A protein surface that mixes nonpolar side chains, charges and exposed backbone poses a chemical problem: a binder must cover the greasy parts while replacing the hydrogen bonds that polar groups lose when water is displaced. Here the surface belonged to an IrrE N-terminal-like domain-containing protein from Synechococcales, and the binder was a nanobody. All structures and binding effects were predicted by computer, not measured.

Target, possibly one domain of the protein: MSWEAIDVLRNKLTQAGVRVVQRDCSQRGLQGLYHPSSDTLVVCRSHRSPAQVWDTLAHEATHRMQRCIGGPISDRKHHRAMYSALARSHPAEVRSIRVYPRQQQLAELEARYTAKLPPRDVLQLFDRYCGAEVRV

Starting nanobody: QWQLVESGGGLVQAGGSLRLSCTASGFISSGSRRAWYRQTAGNEREWVAFIFRNGYTNYAKSVKGRFTISRDNAKNTVYLQMNSLKPEDTAVYYCATIRFFFLDEVIVHWGQGTPVTVSS

Here is the predicted structure of the unmutated complex.
């Protein structure tokens, strides 16, 4: 994990019109947040490594991708696979999804799963769902 | 089964305006985006504008400030309002519905195209 990938994703978000800010967050344990109404992505000043910053940025960027498309970014065939993969690699993150209302759990699963992908894949997904150009 | 039907193209003088329409005959899934592309002879189709289900829009640099994409969900229709037209805007305009499958292939449904000619 490198600051180069973080910078690239941050630049893509900014070019897409997202206001990306870093600030102190008062809620205990909060790492970041995406506000769809103001198109603002917050990275909380609690991270100790580029890997933690990336995880938060990619997570919240996934919520921006969901806003771009107006719904889930995955197809039904991906849901079981995402759940299984995340449950094997990060079981606590799967368990914590259950605290969300049921109608929000898929969106959160997508965000947590996507943040664990190789950075190259996350950048490709952002271009696909939120990019100005789709080469067909 | 559904289709995209474009209308509103034609001949217009530079500085003029046209409004393109694209009506879908059926349901468009939530995993889809509606867009306008255009194509000049001998070139690949280029992106012009898109609109998301939630109303968010974006534009190619060459048309920003002159073109406006909008939609009427009750009529299943997207529009492209083209103002301050230039001869460089001459092209066949295609509406598109683009469905993404995560990292899998992207599937694009095209309309038939509507020609726009901007004379100087």
């Amino acid at each position: 994990m490198s600051w180069e990938a973080i910078d690239v994703l941050r630049n893509k978000l900014t070019q897409a019109g997202v206001r990306v800010v870093q600030r102190d967050c008062s809620q205990r344990g909060l790492q970041g947040l995406y506000h769809p109404s103001s198109d603002t992505l917050v990275v909380c000043r609690s991270h100790r490594s580029p890997a933690q910053v990336w995880d938060t940025l990619a997570h919240e960027a996934t919520h921006r991708m969901q806003r771009c498309i107006g719904g889930p970014i995955s197809d039904r065939k991906h849901h079981r696979a995402m759940y299984s993969a995340l449950a094997r690699s990060h079981p606590a993150e799967v368990r914590s999804i259950r605290v969300y209302p049921r109608q929000q759990q898929l969106a959160e699963l997508e965000a947590r799963y996507t943040a664990k992908l190789p950075p190259r894949d996350v950048l490709q997904l952002f271009d696909r769902y939120c990019g100005a150009e789709v080469r067909v | 089964q559904w289709q995209l039907v474009e209308s509103g193209g034609g001949l217009v003088q530079a500085g003029g305006s046209l409004r393109l329409s694209c009506t879908a005959s059926g349901f468009i899934s939530s995993g889809s985006r509606r867009a306008w592309y255009r194509q000049t002879a001998g070139n690949e189709r280029e992106w012009v504008a898109f609109i998301f289900r939630n109303g968010y829009t974006n534009y190619a640099k060459s048309v920003k400030g002159r073109f406006t994409i909008s939609r009427d969900n009750a009529k299943n229709t997207v529009y492209l309002q083209m103002n301050s037209l230039k001869p460089e805007d001459t092209a066949v305009y295609y509406c598109a519905t683009i469905r993404f499958f995560f990292l899998d292939e992207v599937i694009v449904h095209w309309g038939q195209g509507t020609p726009v000619t901007v004379s100087s």

Numbering ran sequentially along each chain, not by an antibody scheme. Each round mutated the working design, the best nanobody so far, in its binding loops, CDR1 to CDR3.

Round 1 changed G to V at position 31, F to I at position 50 and F to M at position 100. The starting nanobody could not be placed reliably on the target, so its contacts were unknown. Predicted affinity fell, and the variant's equally uncertain placement offered no explanation.

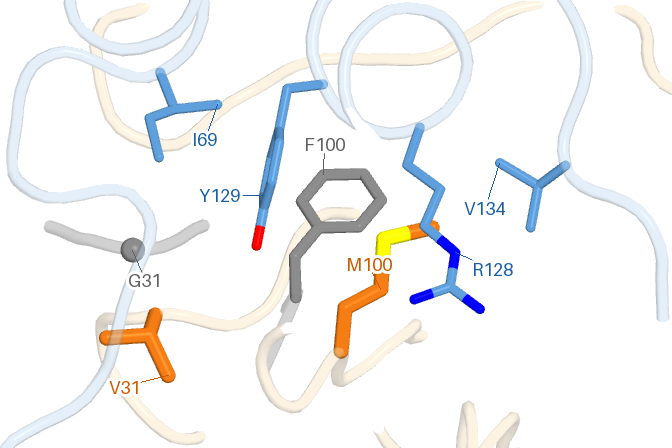
F to M at position 100 and G to V at position 31 (old side chains gray, new orange), with target I69, R128, Y129 and V134 (blue). These views use one predicted model apiece and draw its polar contacts as dashes; some don't hold up in repeat predictions, and the text doesn't count them.

Round 2, again from the start, tried F to I at position 52, I to P at position 98 and F to L at position 100. This was a poorer predicted binder, with no dependable structure to show why.

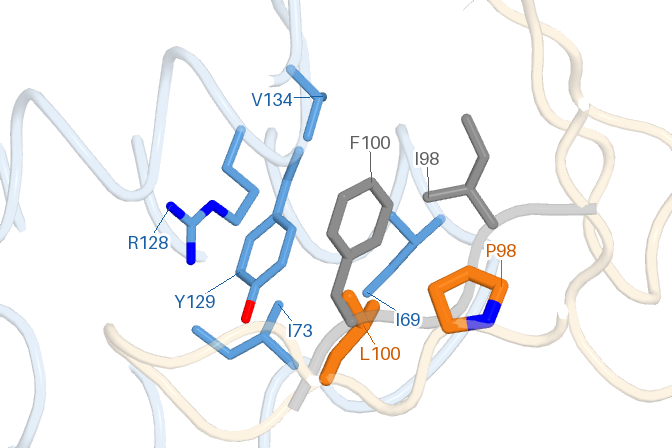
F to L at position 100 and I to P at position 98, with target R128, Y129 and V134.

Round 3 changed F to Y at position 52 and F to N at position 101. Predicted affinity rose sharply, and the variant became the working design. In a now credible complex, Y52 lay against target C68, I69 and Y129 and hydrogen-bonded to the Y129 backbone, while N101 bonded to both side chain and backbone of target D75. Each mutation supplied a polar group that phenylalanine lacks, which probably helped, though their shares could not be separated.

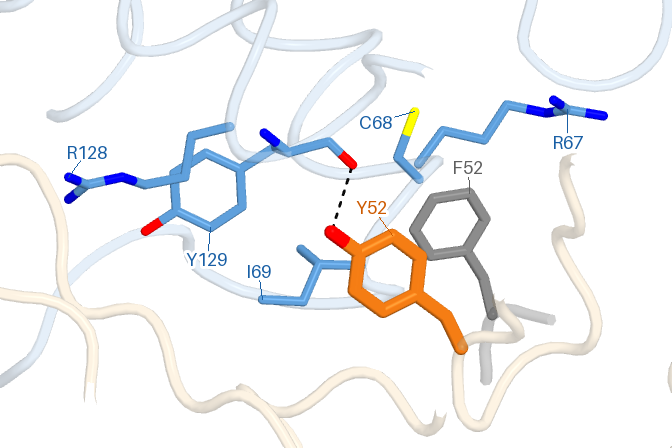
F to Y at position 52, with target C68, I69 and Y129.

Round 4 combined R to M at position 34, N to S at position 54 and V to E at position 106. R34 had no stable contact, N54 touched target G70 and bonded to the R67 backbone, and V106 grazed target R128. Predicted binding improved, and all three mutations were carried forward. S54 bonded to the backbone of target C68, E106 formed a salt bridge with target R128, and M34 had no lasting partner. Binder Y56 and N58 gained contacts with target C130, while binder F50 left target A132. The charge pair and a closer CDR2 fit were both plausible causes.

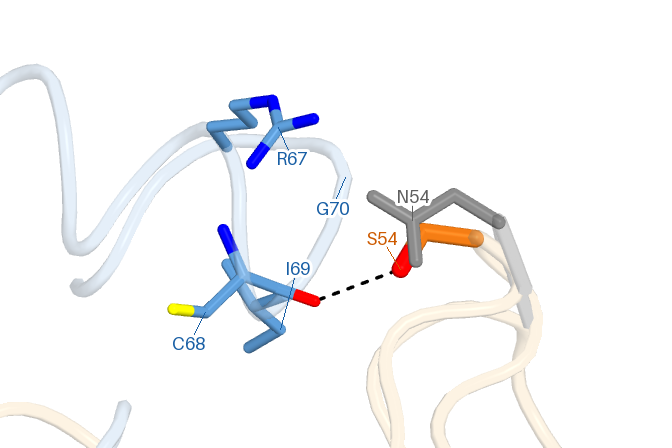
N to S at position 54, with target R67, C68 and G70.

Round 5 tested R to D at position 33, Y to F at position 52 and L to I at position 103. R33 and Y52 had bonded to the target backbone at R128 and Y129 respectively, and L103 had rested on target D121, Q124 and L125. Predicted affinity fell steeply. No reliable complex emerged, perhaps because the side chains donating those bonds were gone.

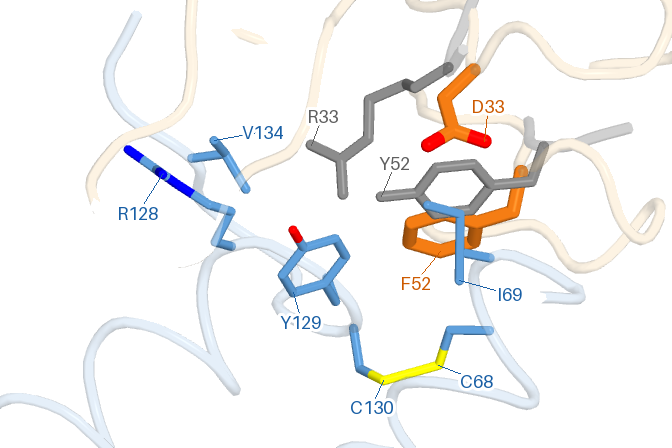
Y to F at position 52 and R to D at position 33, on the working design's pose, with target R128 and Y129.

Round 6 changed G to N at position 31, S to V at position 54 and Y to L at position 56. G31 had brushed target I69, S54 had bonded to target C68, and Y56 had covered target C68 and C130, bonding to the latter's backbone. Predicted binding was reduced. N31 only skimmed the surface, V54 met target G70, and L56 kept target C68. Backbone bonds from binder positions 54, 56 and 58 vanished, suggesting that nonpolar contact was a poor substitute.

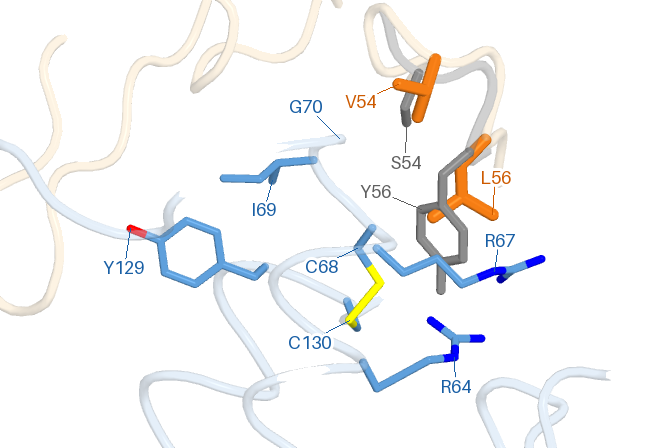
S to V at position 54 and Y to L at position 56, with target C68, G70 and C130.

Round 7 paired S to T at position 54 with F to V at position 102. S54 had bonded to target C68, while F102 had nestled among target I73, S74, H78, M82, Y113, L117 and L125. The variant was expected to be a much weaker binder and could not be placed with confidence. Valine was probably too small for that pocket, although threonine may also have contributed.

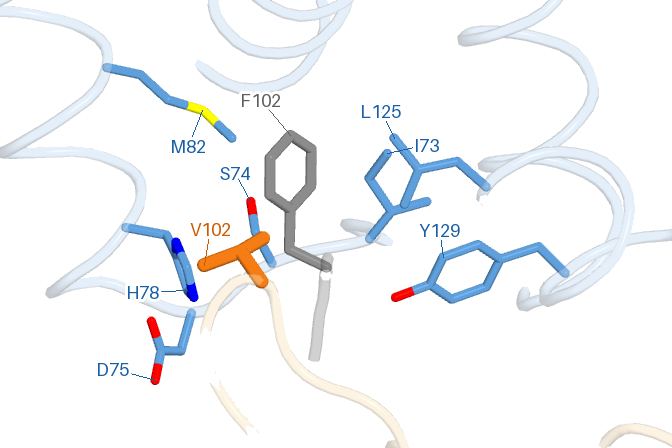
F to V at position 102, on the working design's pose, with target I73, H78, M82 and L125.

Round 8 made Y to F at position 52 and N to F at position 101, replacing the hydrogen-bond partners of target Y129 and D75. Predicted affinity decreased greatly, and the placement became uncertain. This reversal of round 3 suggested that the later gains could not stand in for the polar pair.

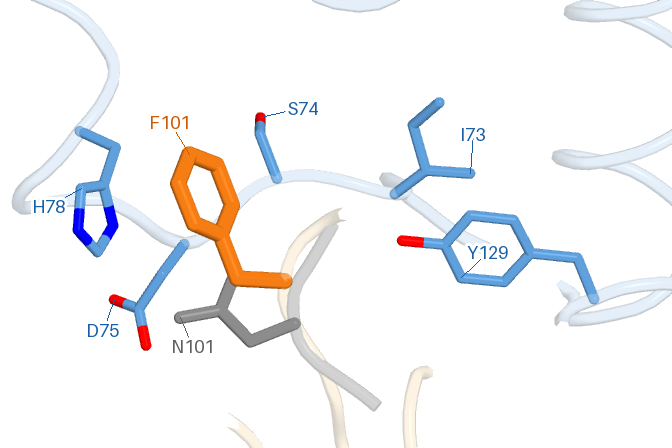
N to F at position 101, with target S74, D75 and H78.

Round 9 tried S to I at position 54 and D to P at position 104. S54 had bonded to target C68, and D104 to target H78 and, through backbone, R128. The result was a far poorer predicted binder without a trustworthy structure. Neither new side chain could hydrogen-bond, and proline may have distorted CDR3.

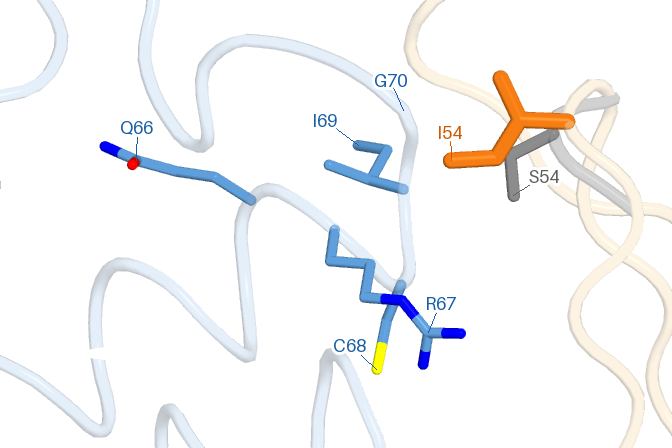
S to I at position 54, on the working design's pose, with target R67, C68 and G70.

Round 10 changed R to F at position 33 and N to T at position 58, residues that had bonded to the target backbone at R128 and C130 respectively. Predicted affinity fell sharply. F33 leaned on target I69, T58 hardly reached target A132, and binder Y56 let go of target C130. New packing, including binder I98 against target V134, apparently could not repay the lost bonds.

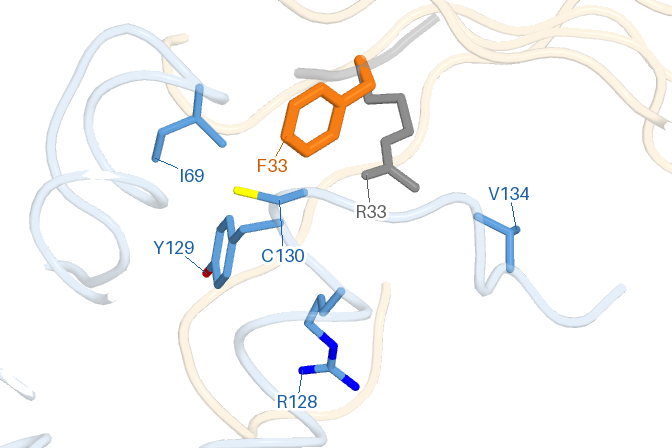
R to F at position 33, with target I69 and R128.

Round 11 introduced N to G at position 101, D to K at position 104 and E to I at position 106, whose respective target partners had been D75, H78 and R128. Predicted binding was greatly reduced, leaving no interpretable complex. Lost polar contacts and a positive charge near target R128 were possible reasons.

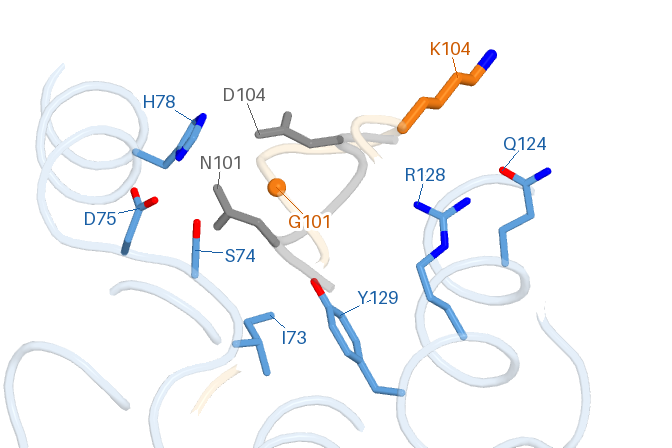
N to G at position 101 and D to K at position 104, with target D75, H78 and R128.

Round 12 made R to G at position 33 and E to Y at position 106. Both old residues had held target R128, one by its backbone and one by its charge. A much weaker binder was predicted. Neither replacement found a steady partner, the nanobody shifted, and its Y56 and N58 lost their bonds to target C130. The grip on R128 therefore seemed to help position CDR2.

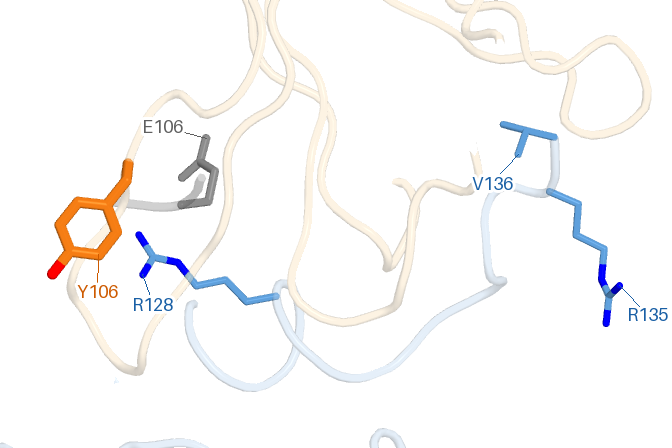
E to Y at position 106, with target R128, R135 and V136.

Round 13 tested Y to R at position 56, N to I at position 58 and D to T at position 104. Y56 and N58 had bonded to the backbone of target C130, and D104 to target H78. Predicted affinity decreased steeply. New contacts could not be assigned, but disruption of those bonds was a likely cause.

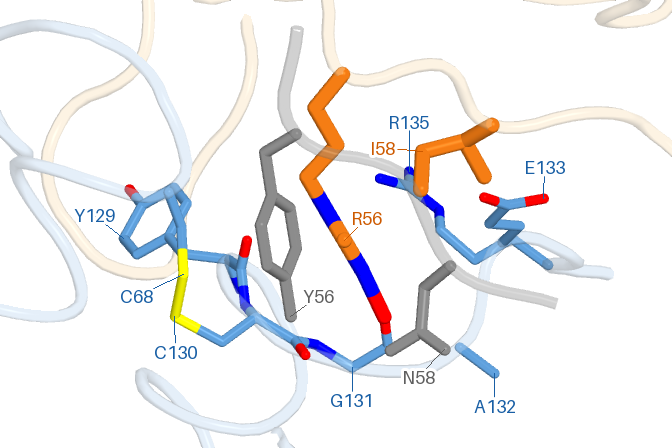
Y to R at position 56 and N to I at position 58, with target C68, C130 and A132.

Round 14 changed Y to T at position 52, N to Y at position 101 and L to I at position 103. Their respective target contacts had included Y129, D75 and L125. This was a far poorer predicted binder, with no settled placement. Threonine probably lacked tyrosine's reach, and a ring at position 101 may have fitted badly.

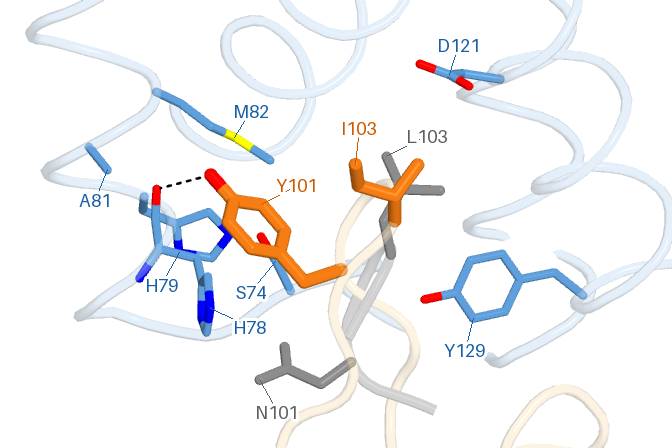
N to Y at position 101 and L to I at position 103, with target H78, M82 and D121.

Round 15 tried N to D at position 101, D to E at position 104 and E to I at position 106, again altering the partners of target D75, H78 and R128. Predicted affinity fell. D101 kept the backbone bond and gained one to target H78, but put its negative charge beside target D75. E104 touched target H78 without bonding to it, and I106 could form no salt bridge. Round 11 shared that isoleucine, so the milder loss here pointed to the more conservative choices at 101 and 104.

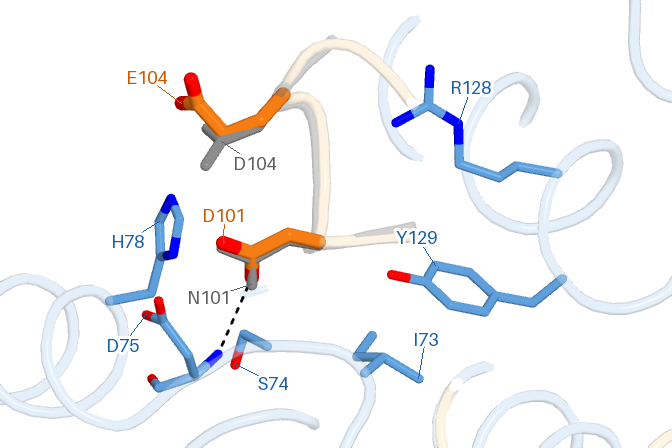
N to D at position 101 and D to E at position 104, with target D75 and H78.

Round 16 paired Y to F at position 59 with V to A at position 108. Y59 had grazed target A132, and V108 had rested against target V136. Predicted binding was essentially unchanged, and the working design stayed. Neither new residue kept a stable contact, but binder E106 now met target V136, perhaps compensating.

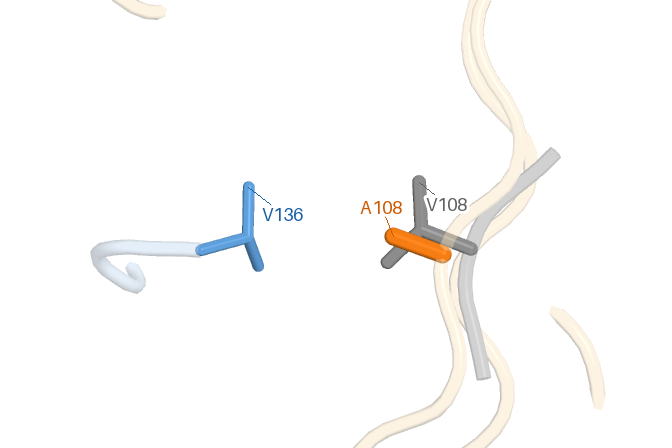
V to A at position 108, with target V136.

Round 17 combined G to Y at position 31, S to D at position 54 and E to K at position 106. G31 had brushed target I69, S54 had bonded to target C68, and E106 had paired with target R128. Predicted binding was much reduced, with no reliable complex. Lysine would probably repel that arginine, and aspartate could not donate a hydrogen bond as serine could.

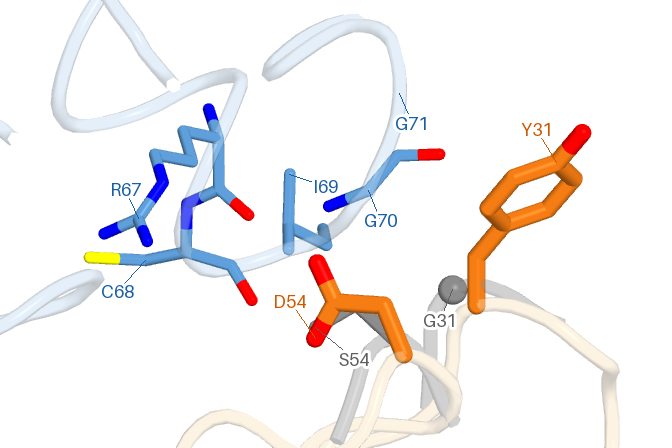
S to D at position 54 and G to Y at position 31, on the working design's pose, with target C68, I69 and G70.

Round 18 changed I to D at position 98 and F to Y at position 100. I98 had touched target V136, and F100 had lain against target R128, Y129 and V134. Predicted affinity fell greatly, and no convincing placement remained. Burying a charge against valine was a likely penalty, though the added hydroxyl could also have mattered.

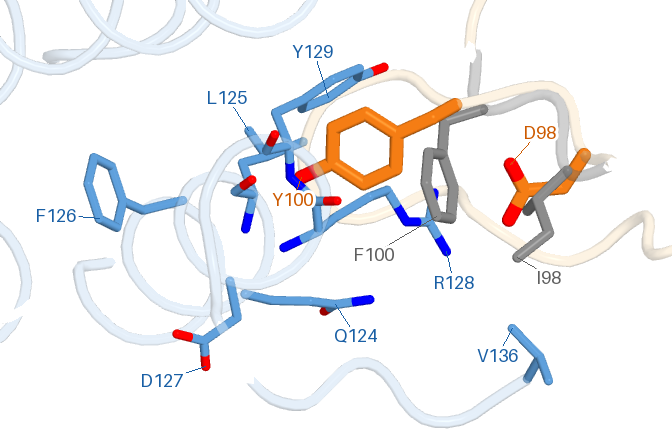
F to Y at position 100 and I to D at position 98, on the working design's pose, with target R128, Y129 and V136.

The best design overall came from round 4 and carried M34, Y52, S54, N101 and E106. It was expected to be a much stronger binder than the start, although its interface was modelled with only moderate confidence.

Its sequence: QWQLVESGGGLVQAGGSLRLSCTASGFISSGSRMAWYRQTAGNEREWVAFIYRSGYTNYAKSVKGRFTISRDNAKNTVYLQMNSLKPEDTAVYYCATIRFNFLDEEIVHWGQGTPVTVSS

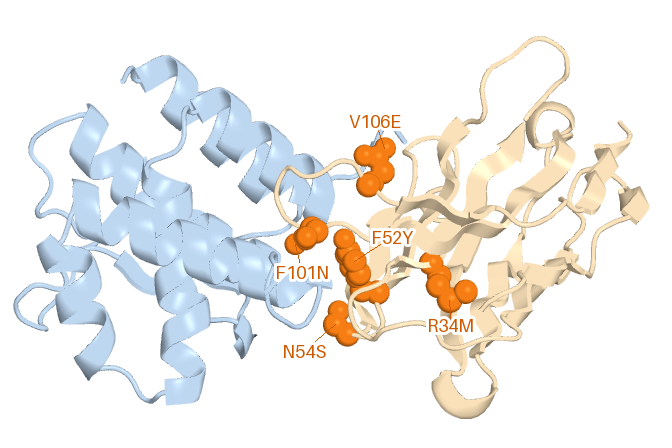
The whole final complex, target pale blue and binder pale orange, with side chains that differ from the start as orange spheres.

Because mutations always came in groups, the preferences at single positions remained inferences. The predictions favored a nonpolar core in CDR3: a large aromatic at 102 for the pocket around target M82 and L125, flanked by binder I98, F100 and L103. Around it they favored side chains able to hydrogen-bond to the target's backbone, namely R33, Y52, S54, Y56, N58 and a neutral N101, along with acids at 104 and 106 facing target H78 and R128. Binder positions 59 and 108 tolerated modest trimming. The predictions disfavored trading those hydrogen bonds for nonpolar bulk, shrinking residue 102, putting proline at 98 or 104, and placing negative charge at 98 or 101 or positive charge at 104 or 106.